# A nanobody on the leucine-rich face of a bacterial winged helix domain

## The surface being covered

The binder covers a greasy patch on the target, built from two helical stretches, one near each end of the chain, with short loop segments at the edges. Leucines dominate it, while a lysine, a histidine and a few small polar residues offer charge and hydrogen bonds. The target is a winged helix DNA-binding domain-containing protein from Bacteria, possibly one domain of a longer chain. The binder is a nanobody.

Everything below is computed: a structure prediction model supplies the contacts and the verdicts, and no assay has tested them.

Target sequence: MFKELNPILHSQLRLAIMSILLTVEEAEFVYLKEKTQSTAGNLSVQLDKLSEAGYIEVEKSFVGKRPRTACRITAGGRKAMEEYVETLKEYLSGL

Starting nanobody: QVQLVESGGGLVQAGGSLRLSCGASGTLASFVLIGWYRQASGKQRELVASILGAAITDYADSVKGRFTISRDNAKNTVYLQMNSLKPEDTAVYYCKALKLAGSTVDAYWGQGTQVTVSS

In silico complex, binder last:
């Protein structure tokens, strides 16, 4: 019997975002948009969903006078990804 | 209908290198987890490397530092670079991939490619 796949992470774009943030720990909105090849609107919606789930934090700041939006994975996000990846590996082995 | 096709296998001397490729046929390129398995004669099939998305990799202890899995999204191809090959790496190598499907995943296998490492 396979474990349930976390619905928050069971999305191609949200999974890609979390995968990037696991690797680089923090990424700017512009970098995420480029790496995922998403629209700004869709990316913003998915980041909101991840933030609402407690898996990322969004930090707004400035570099000089230029606004900067950065996303950082939380401890909860890391744990959720670890569990999701482990479950995917069970599917990989069992299917 | 999506099919996976492995290539790059062959005969190589110990200490040598090979690069395996796993290409997809069909119109779907949305594989979220791709793994390389190997099966030596008389042994169970084992996962040797996996990649989630473009960046999250994992390796069996027996291949860490020698094998590298990578993904070229433009070519819809996953590679397994195998360096410092040993006779115990001799096996049929398979790629397997998962695609998101509703609340679960669909799984796809390749047919395998033989790697033989001579001493």
């Amino acid at each position: 019997m396979f474990k349930e796949l976390n619905p928050i992470l069971h999305s191609q774009l949200r999974l890609a975002i979390m995968s990037i943030l696991l690797t680089v720990e923090e990424a700017e909105f512009v970098y995420l948009k480029e790496k995922t090849q998403s629209t700004a609107g869709n990316l913003s919606v998915q980041l909101d969903k991840l933030s609402e789930a407690g898996y990322i934090e969004v930090e707004k700041s400035f570099v000089g006078k230029r606004p900067r939006t950065a996303c950082r994975i939380t401890a909860g996000g890391r744990k959720a990804m670890e569990e999701y990846v482990e479950t995917l590996k069970e599917y990989l082995s069992g299917l | 209908q999506v099919q996976l096709v492995e290539s790059g296998g062959g005969l190589v001397q110990a200490g040598g290198s090979l690069r395996l490729s796993c290409g997809a046929s069909g119109t779907l390129a949305s594989f979220v987890l791709i793994g390389w398995y190997r099966q030596a004669s008389g042994k169970q099939r084992e996962l040797v490397a996996s990649i989630l998305g473009a960046a999250i990799t994992d390796y069996a202890d027996s291949v860490k530092g020698r094998f590298t899995i990578s993904r070229d999204n433009a070519k819809n191809t996953v590679y397994l670079q195998m360096n410092s090959l040993k006779p115990e790496d001799t096996a049929v190598y398979y790629c397997k991939a998962l695609k998101l499907a509703g609340s679960t995943v669909d799984a796809y296998w390749g047919q395998g490619t033989q790697v033989t490492v001579s001493s």

Residues are counted straight along each chain shown, not by an antibody numbering scheme. In the starting model, the binder's CDR1 places V32 on target L15 and L33 on target L88, K89 and L92. From CDR2, L52 also touches L15, I56 reaches target S19 and L22, and D58 forms a salt bridge with target K89. CDR3 adds L98 against target L88, Y91 and L92, and L100 against target H10, S11 and Q12. The first working design is this starting nanobody.

## CDR2 and CDR3 across the two helices

Trial 1 is L52Y/L98I. In comparison to the working design, the binder carrying L52Y/L98I shows a large predicted loss of affinity for the target. L52 in CDR2 touches target L15, and L98 in CDR3 touches target L88, Y91 and L92. Neither replacement settles into a position the model trusts. Tyrosine's extra bulk and polar hydroxyl may suit the L15 site poorly, but the pair cannot be separated. The working design is unchanged.

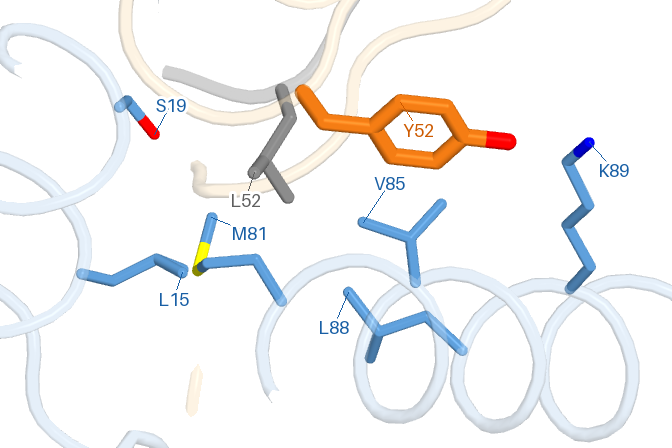
Close-up of L52Y near target residues L15, V85, L88 and K89, with the old side chain in gray, the new one in orange and the target's residues in blue. Throughout, dashed lines are the polar contacts of just the one model drawn; a bond that most other predictions lack is treated as absent in the text.

Trial 2 is L100R/G102A, both in CDR3. Now, when it comes to L100R/G102A, predicted binding to the target gets worse. R100 still touches target H10, S11 and Q12, as L100 does. At position 102, the glycine's backbone hydrogen bond to target H10 is lost, and alanine is merely nearby. D58 and L33 also lose contact with target K89. Either the new charge at 100 or the missing bond at 102 could carry the cost, and the trial does not say which. The substitutions are not kept.

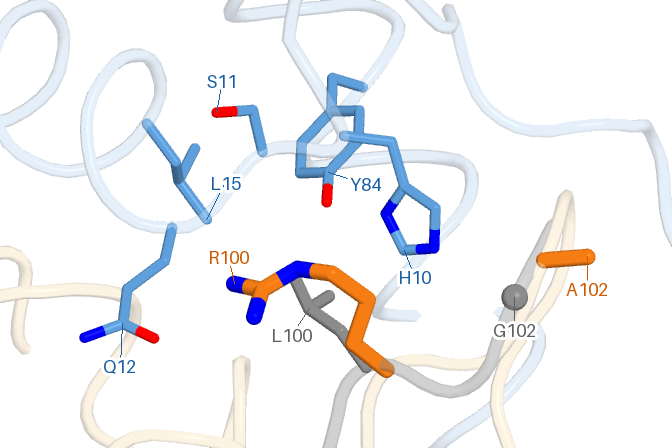
Close-up of L100R and G102A near target residues H10, S11, Q12, L15 and Y84.

Trial 3 is I56L, in CDR2. With the working design as the baseline, I56L is predicted to lower affinity for the target. I56 touches target S19 and L22; L56 keeps S19 but lets go of L22. The neighboring A54 gains a backbone hydrogen bond to S19, while contacts to target K89 from L33 and D58 disappear. Isoleucine and leucine are equal in size and greasiness, so the difference probably lies in side-chain shape and the lost L22 contact. I56 stays.

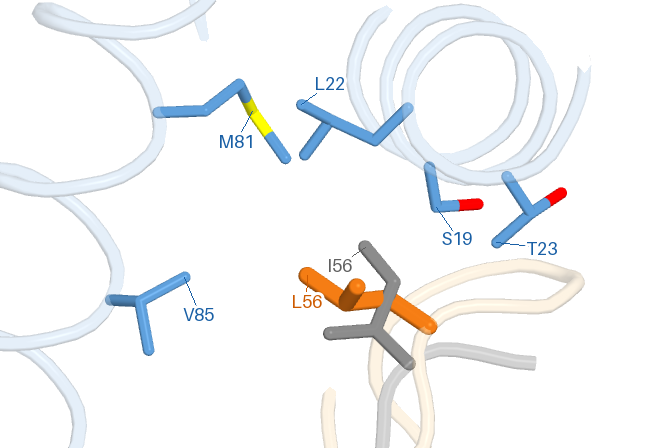
Close-up of I56L near target residues S19, L22, T23, M81 and V85.

## The CDR1 edge and the rim of CDR2

Trial 4 is S30L/S50Y. In comparison to the working design, the binder carrying S30L/S50Y shows a predicted loss of affinity for the target. S30, in CDR1, sits at the margin near target Q12, and leucine gets no closer. S50, in CDR2, lies near target K89, and tyrosine makes fuller contact with it. Meanwhile D58 loses both its contact and its salt bridge with that same lysine. The likely reading is that a tyrosine contact does not make up for a lost charge pair, though S30L may contribute. Neither substitution is carried forward.

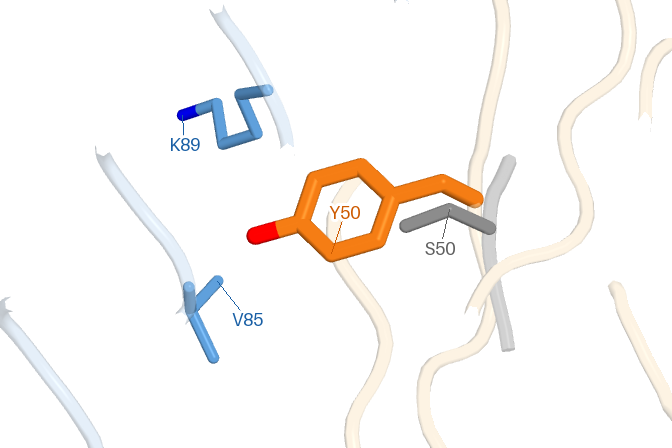
Close-up of S50Y near target residues V85 and K89.

Trial 5 is S30Q. Now, when it comes to S30Q, predicted binding to the target stays where it was. Glutamine, like serine, stays at the fringe near target Q12. The only other recorded change is that D58 loses its contact with target K89. A longer polar side chain probably matters little at a position with so little to hold. The working design keeps S30.

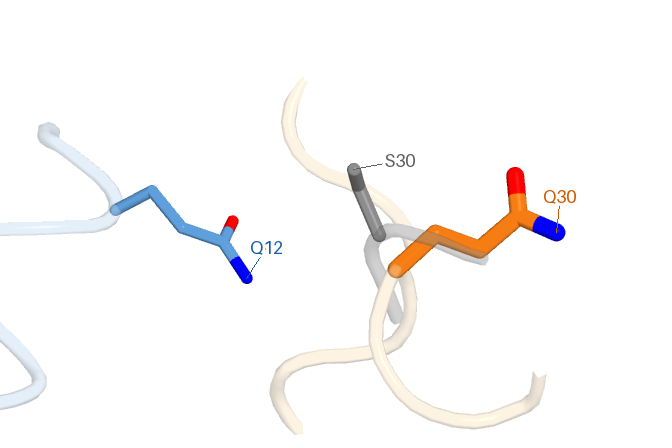
Close-up of S30Q near target residue Q12.

Trial 6 is L28M/A55Q. With the working design as the baseline, L28M/A55Q is predicted to raise affinity for the target. The changed residues explain little of this themselves: position 28, in CDR1, has no steady target contact before or after, and position 55, in CDR2, stays at the fringe near target T23. The visible gains are elsewhere. Framework Y37 forms a hydrogen bond with target S93, and K96 touches target L95, while L100 loses Q12. The benefit belongs to the pair, since neither is tried alone. M28 and Q55 are carried forward into a new working design.

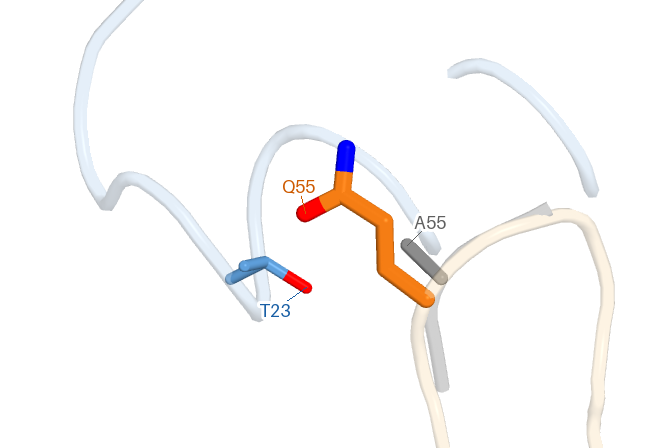
Close-up of A55Q near target residue T23.

Trial 7 is I56L again, now alongside M28 and Q55. In comparison to the working design, the binder carrying I56L shows no predicted change in affinity for the target. This time L56 keeps both target S19 and L22, which fits the inference that holding L22 matters more than which of the two side chains does it. Side-chain hydrogen bonds from Y37 and K96 to the target's backbone at L92 and L95 vanish, yet the verdict is level. I56 remains in the working design.

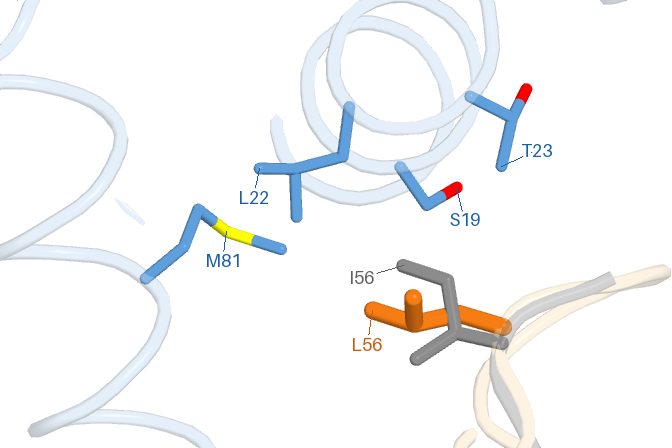
Close-up of I56L near target residues S19, L22, T23 and M81.

## CDR1 and CDR3 around L88, L92 and the chain end

Trial 8 is L33W/S103V. Now, when it comes to L33W/S103V, predicted binding to the target gets much worse. L33 in CDR1 touches target L88, K89 and L92; W33 keeps the two leucines and loses the lysine. In CDR3, V103 gains contact with target E4 and a backbone hydrogen bond with target L5. Against these gains, Y37 loses its contact with L92 and its hydrogen bonds to the target's backbone at L92 and S93. Tryptophan's bulk may push the neighborhood out of place, but S103V is not ruled out. The pair is dropped.

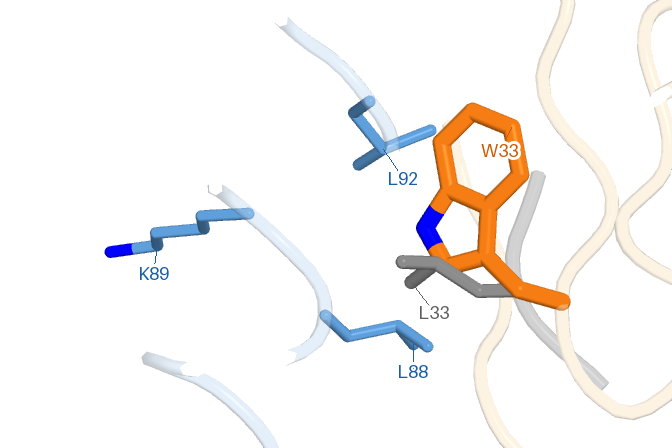
Close-up of L33W near target residues L88, K89 and L92.

Trial 9 is S30E. With the working design as the baseline, S30E is predicted to keep affinity for the target at baseline. Like serine, glutamate stays at the margin near target Q12, and no other contact shifts. A negative charge is probably of little consequence at a site this loosely engaged. S30 stays.

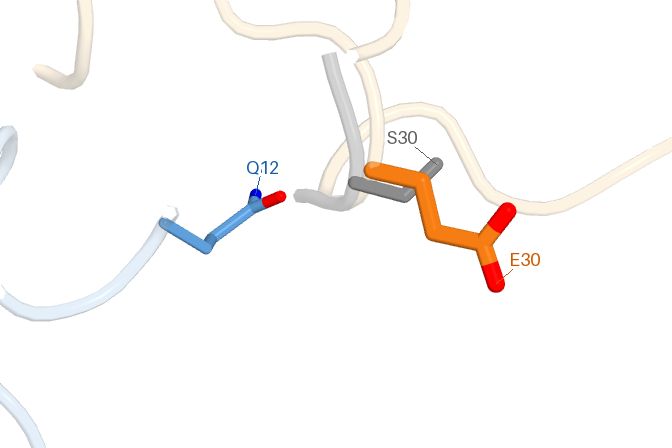
Close-up of S30E near target residue Q12.

Trial 10 is L33A. In comparison to the working design, the binder carrying L33A shows a predicted loss of affinity for the target. A33 still meets target L88 but no longer reaches K89 or L92. Y37 also loses its hydrogen bonds to S93, through both that residue's side chain and its backbone. V32 and L52 pick up contact with L88, evidently without restoring what is lost. Alanine is probably too small to fill the leucine's place. L33 is retained.

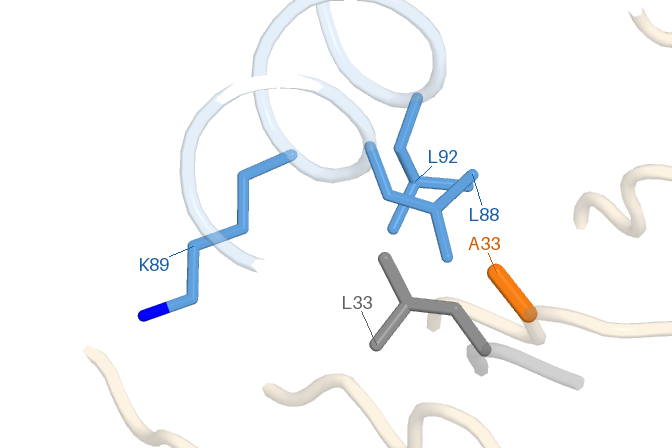
Close-up of L33A near target residues L88, K89 and L92.

Trial 11 is K96V/T104V, both in CDR3. Now, when it comes to K96V/T104V, predicted binding to the target gets worse. K96 touches target L92 and L95, and its side chain hydrogen-bonds to the backbone of both. Valine keeps only the L92 contact, having no polar group with which to make those bonds. V104 retains the backbone hydrogen bond to target H10. The loss at 96 is a plausible cause but not a proven one: I56L costs the same two bonds without a predicted penalty, and T104V is not tested alone. The working design stands.

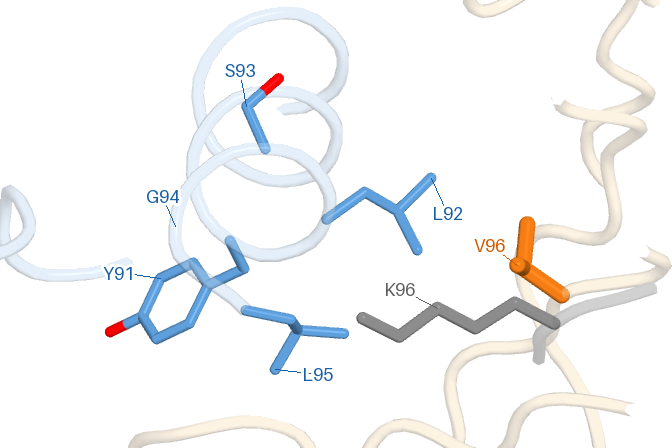
Close-up of K96V near target residues Y91, L92, S93, G94 and L95.

Trial 12 is V32I/L33A, neighbors in CDR1. With the working design as the baseline, V32I/L33A is predicted to lower affinity for the target. I32 keeps target L15 and adds L88, while A33 keeps L88 and L92 but loses K89. Y37 again gives up its hydrogen bonds to target S93, as it does with L33A alone. The shortened side chain at 33 may therefore be the main burden, and the extra carbon at 32 does not visibly offset it. Neither is kept.

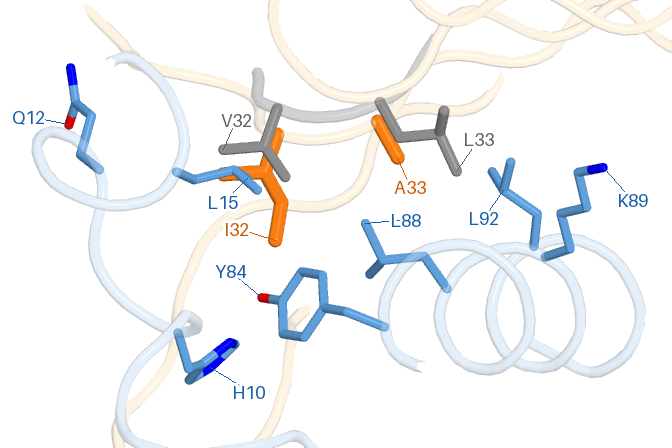
Close-up of V32I and L33A near target residues Q12, L15, L88, K89 and L92.

Trial 13 is T104D, in CDR3. In comparison to the working design, the binder carrying T104D shows a predicted loss of affinity for the target. D104 keeps the backbone hydrogen bond to target H10, so that contact does not explain the result. The one recorded loss is the hydrogen bond from framework W109 to the target's backbone at L95. Adding a negative charge may be unfavorable here, but the contacts do not settle it. T104 stays.

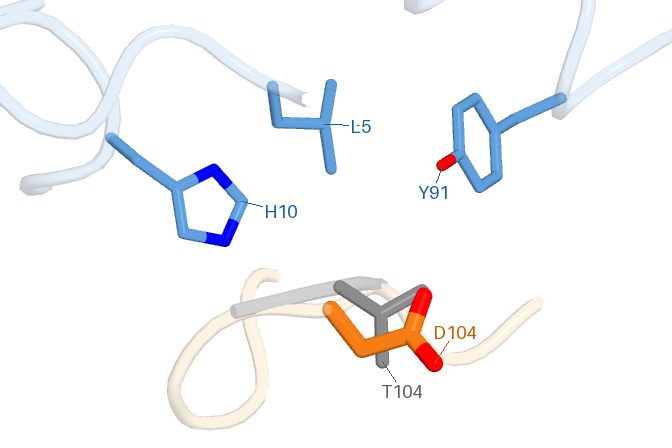
Close-up of T104D near target residues L5, H10 and Y91.

## CDR1 and CDR2 around L15

Trial 14 is V32W. Now, when it comes to V32W, predicted binding to the target gets much worse. V32 is a compact side chain resting on target L15. The model finds no placement for W32 that it trusts, so the old contact has no dependable replacement. The large aromatic ring is probably too bulky for the space valine occupies. V32 is kept.

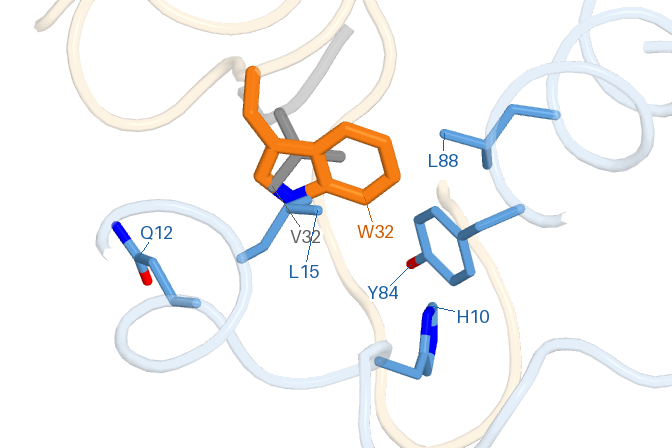
Close-up of V32W near target residues H10, Q12, L15, Y84 and L88.

Trial 15 is G53L, in CDR2. With the working design as the baseline, G53L is predicted to raise affinity for the target. Glycine has no side chain and no steady target contact here; leucine lies against target L15 and A16. V32 also gains Q12, and Q55 gains S19. Some bonds go the other way, including those from Y37 to the backbone of L92 and from W109 to the backbone of L95. New greasy contact on a greasy surface is the likely benefit. L53 joins the working design.

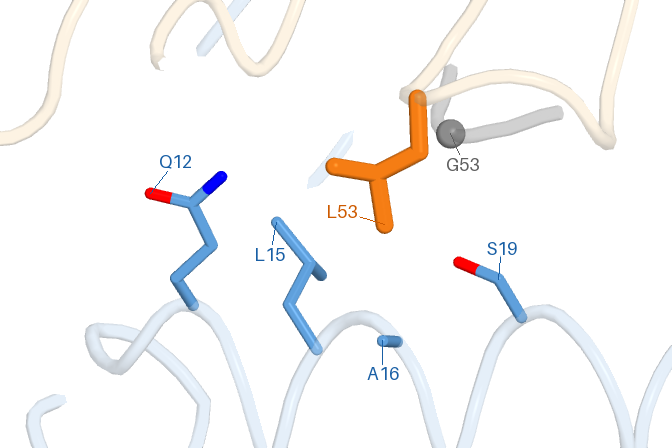
Close-up of G53L near target residues Q12, L15, A16 and S19.

Trial 16 is S30R/V32L, in CDR1. In comparison to the working design, the binder carrying S30R/V32L shows a large predicted loss of affinity for the target. R30 stays at the edge near target Q12. L32 keeps L15 and gains L88 but loses Q12, and Y37 loses its contact and side-chain hydrogen bond with S93. Since S30Q and S30E are both level, suspicion leans toward V32L, though arginine is never tried alone. Both are set aside.

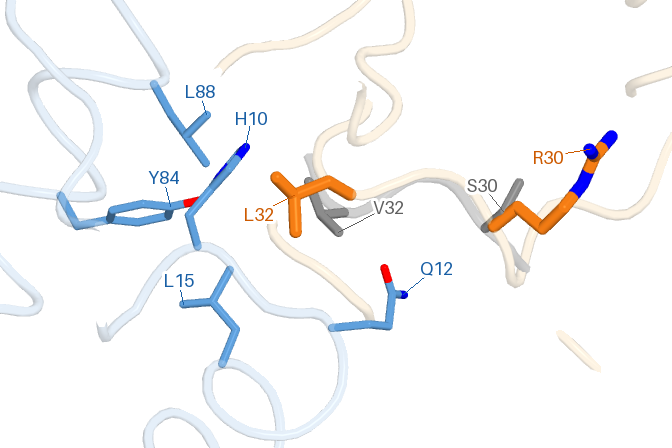
Close-up of V32L and S30R near target residues H10, Q12, L15, Y84 and L88.

Trial 17 is L100Y/S103P, in CDR3. Now, when it comes to L100Y/S103P, predicted binding to the target stays where it was. Y100 touches the same target residues as L100, namely H10, S11 and Q12, and P103 stays loosely placed near L5 and H10. V32 trades its contacts with Q12 and L15 for one with L88. An aromatic ring can apparently stand in for leucine's greasy surface at 100, at least alongside P103. The working design does not change.

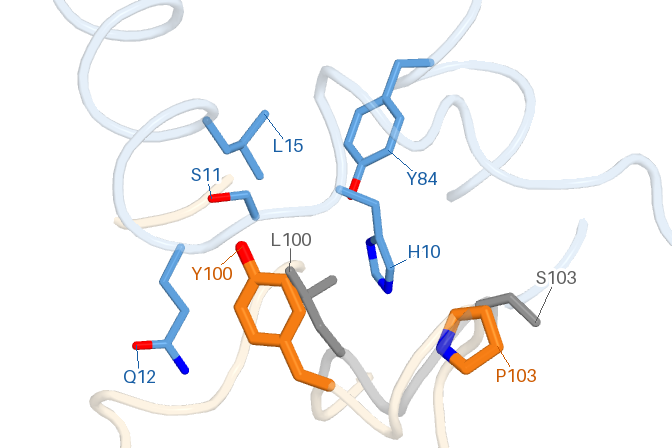
Close-up of L100Y and S103P near target residues H10, S11, Q12, L15 and Y84.

## The assembled interface

The best design overall is the one reached with G53L. It differs from the starting nanobody by L28M, G53L and A55Q, and its predicted improvement over that start is large. The model is only moderately confident in the interface, and whether the nanobody really binds is unknown.

Final nanobody: QVQLVESGGGLVQAGGSLRLSCGASGTMASFVLIGWYRQASGKQRELVASILLAQITDYADSVKGRFTISRDNAKNTVYLQMNSLKPEDTAVYYCKALKLAGSTVDAYWGQGTQVTVSS

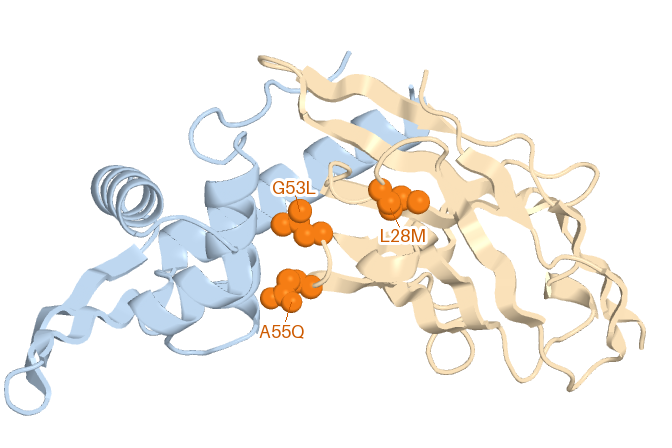
The whole final complex, with the target in pale blue, the binder in pale orange and the side chains that differ from the start as orange spheres.

## What this target wants from a binder

The predictions favor greasy side chains of fitted size over the target's leucines. At binder position 33, leucine spans L88, K89 and L92; alanine falls short, and tryptophan does badly in company with S103V. Position 32 favors compact valine near L15, with tryptophan strongly disfavored and leucine doubtful. Leucine at 53 adds useful cover over L15 and A16. L52 and L98 look worth keeping, though they are only tested together.

Position 56 accepts isoleucine or leucine when contact with L22 survives. Position 100 appears to accept leucine or tyrosine beside H10, S11 and Q12, while arginine is doubtful because it is tried only with G102A.

Polar groups matter around the greasy center. The predictions favor keeping D58 free to pair with K89, lysine at 96 near the chain end, and threonine at 104, though the evidence on K96 comes from a paired trial. Position 30 is permissive toward serine, glutamine and glutamate, so it offers little leverage. What to avoid, on this evidence, is oversized aromatic rings in the middle of CDR1, shortening L33, and a negative charge at 104.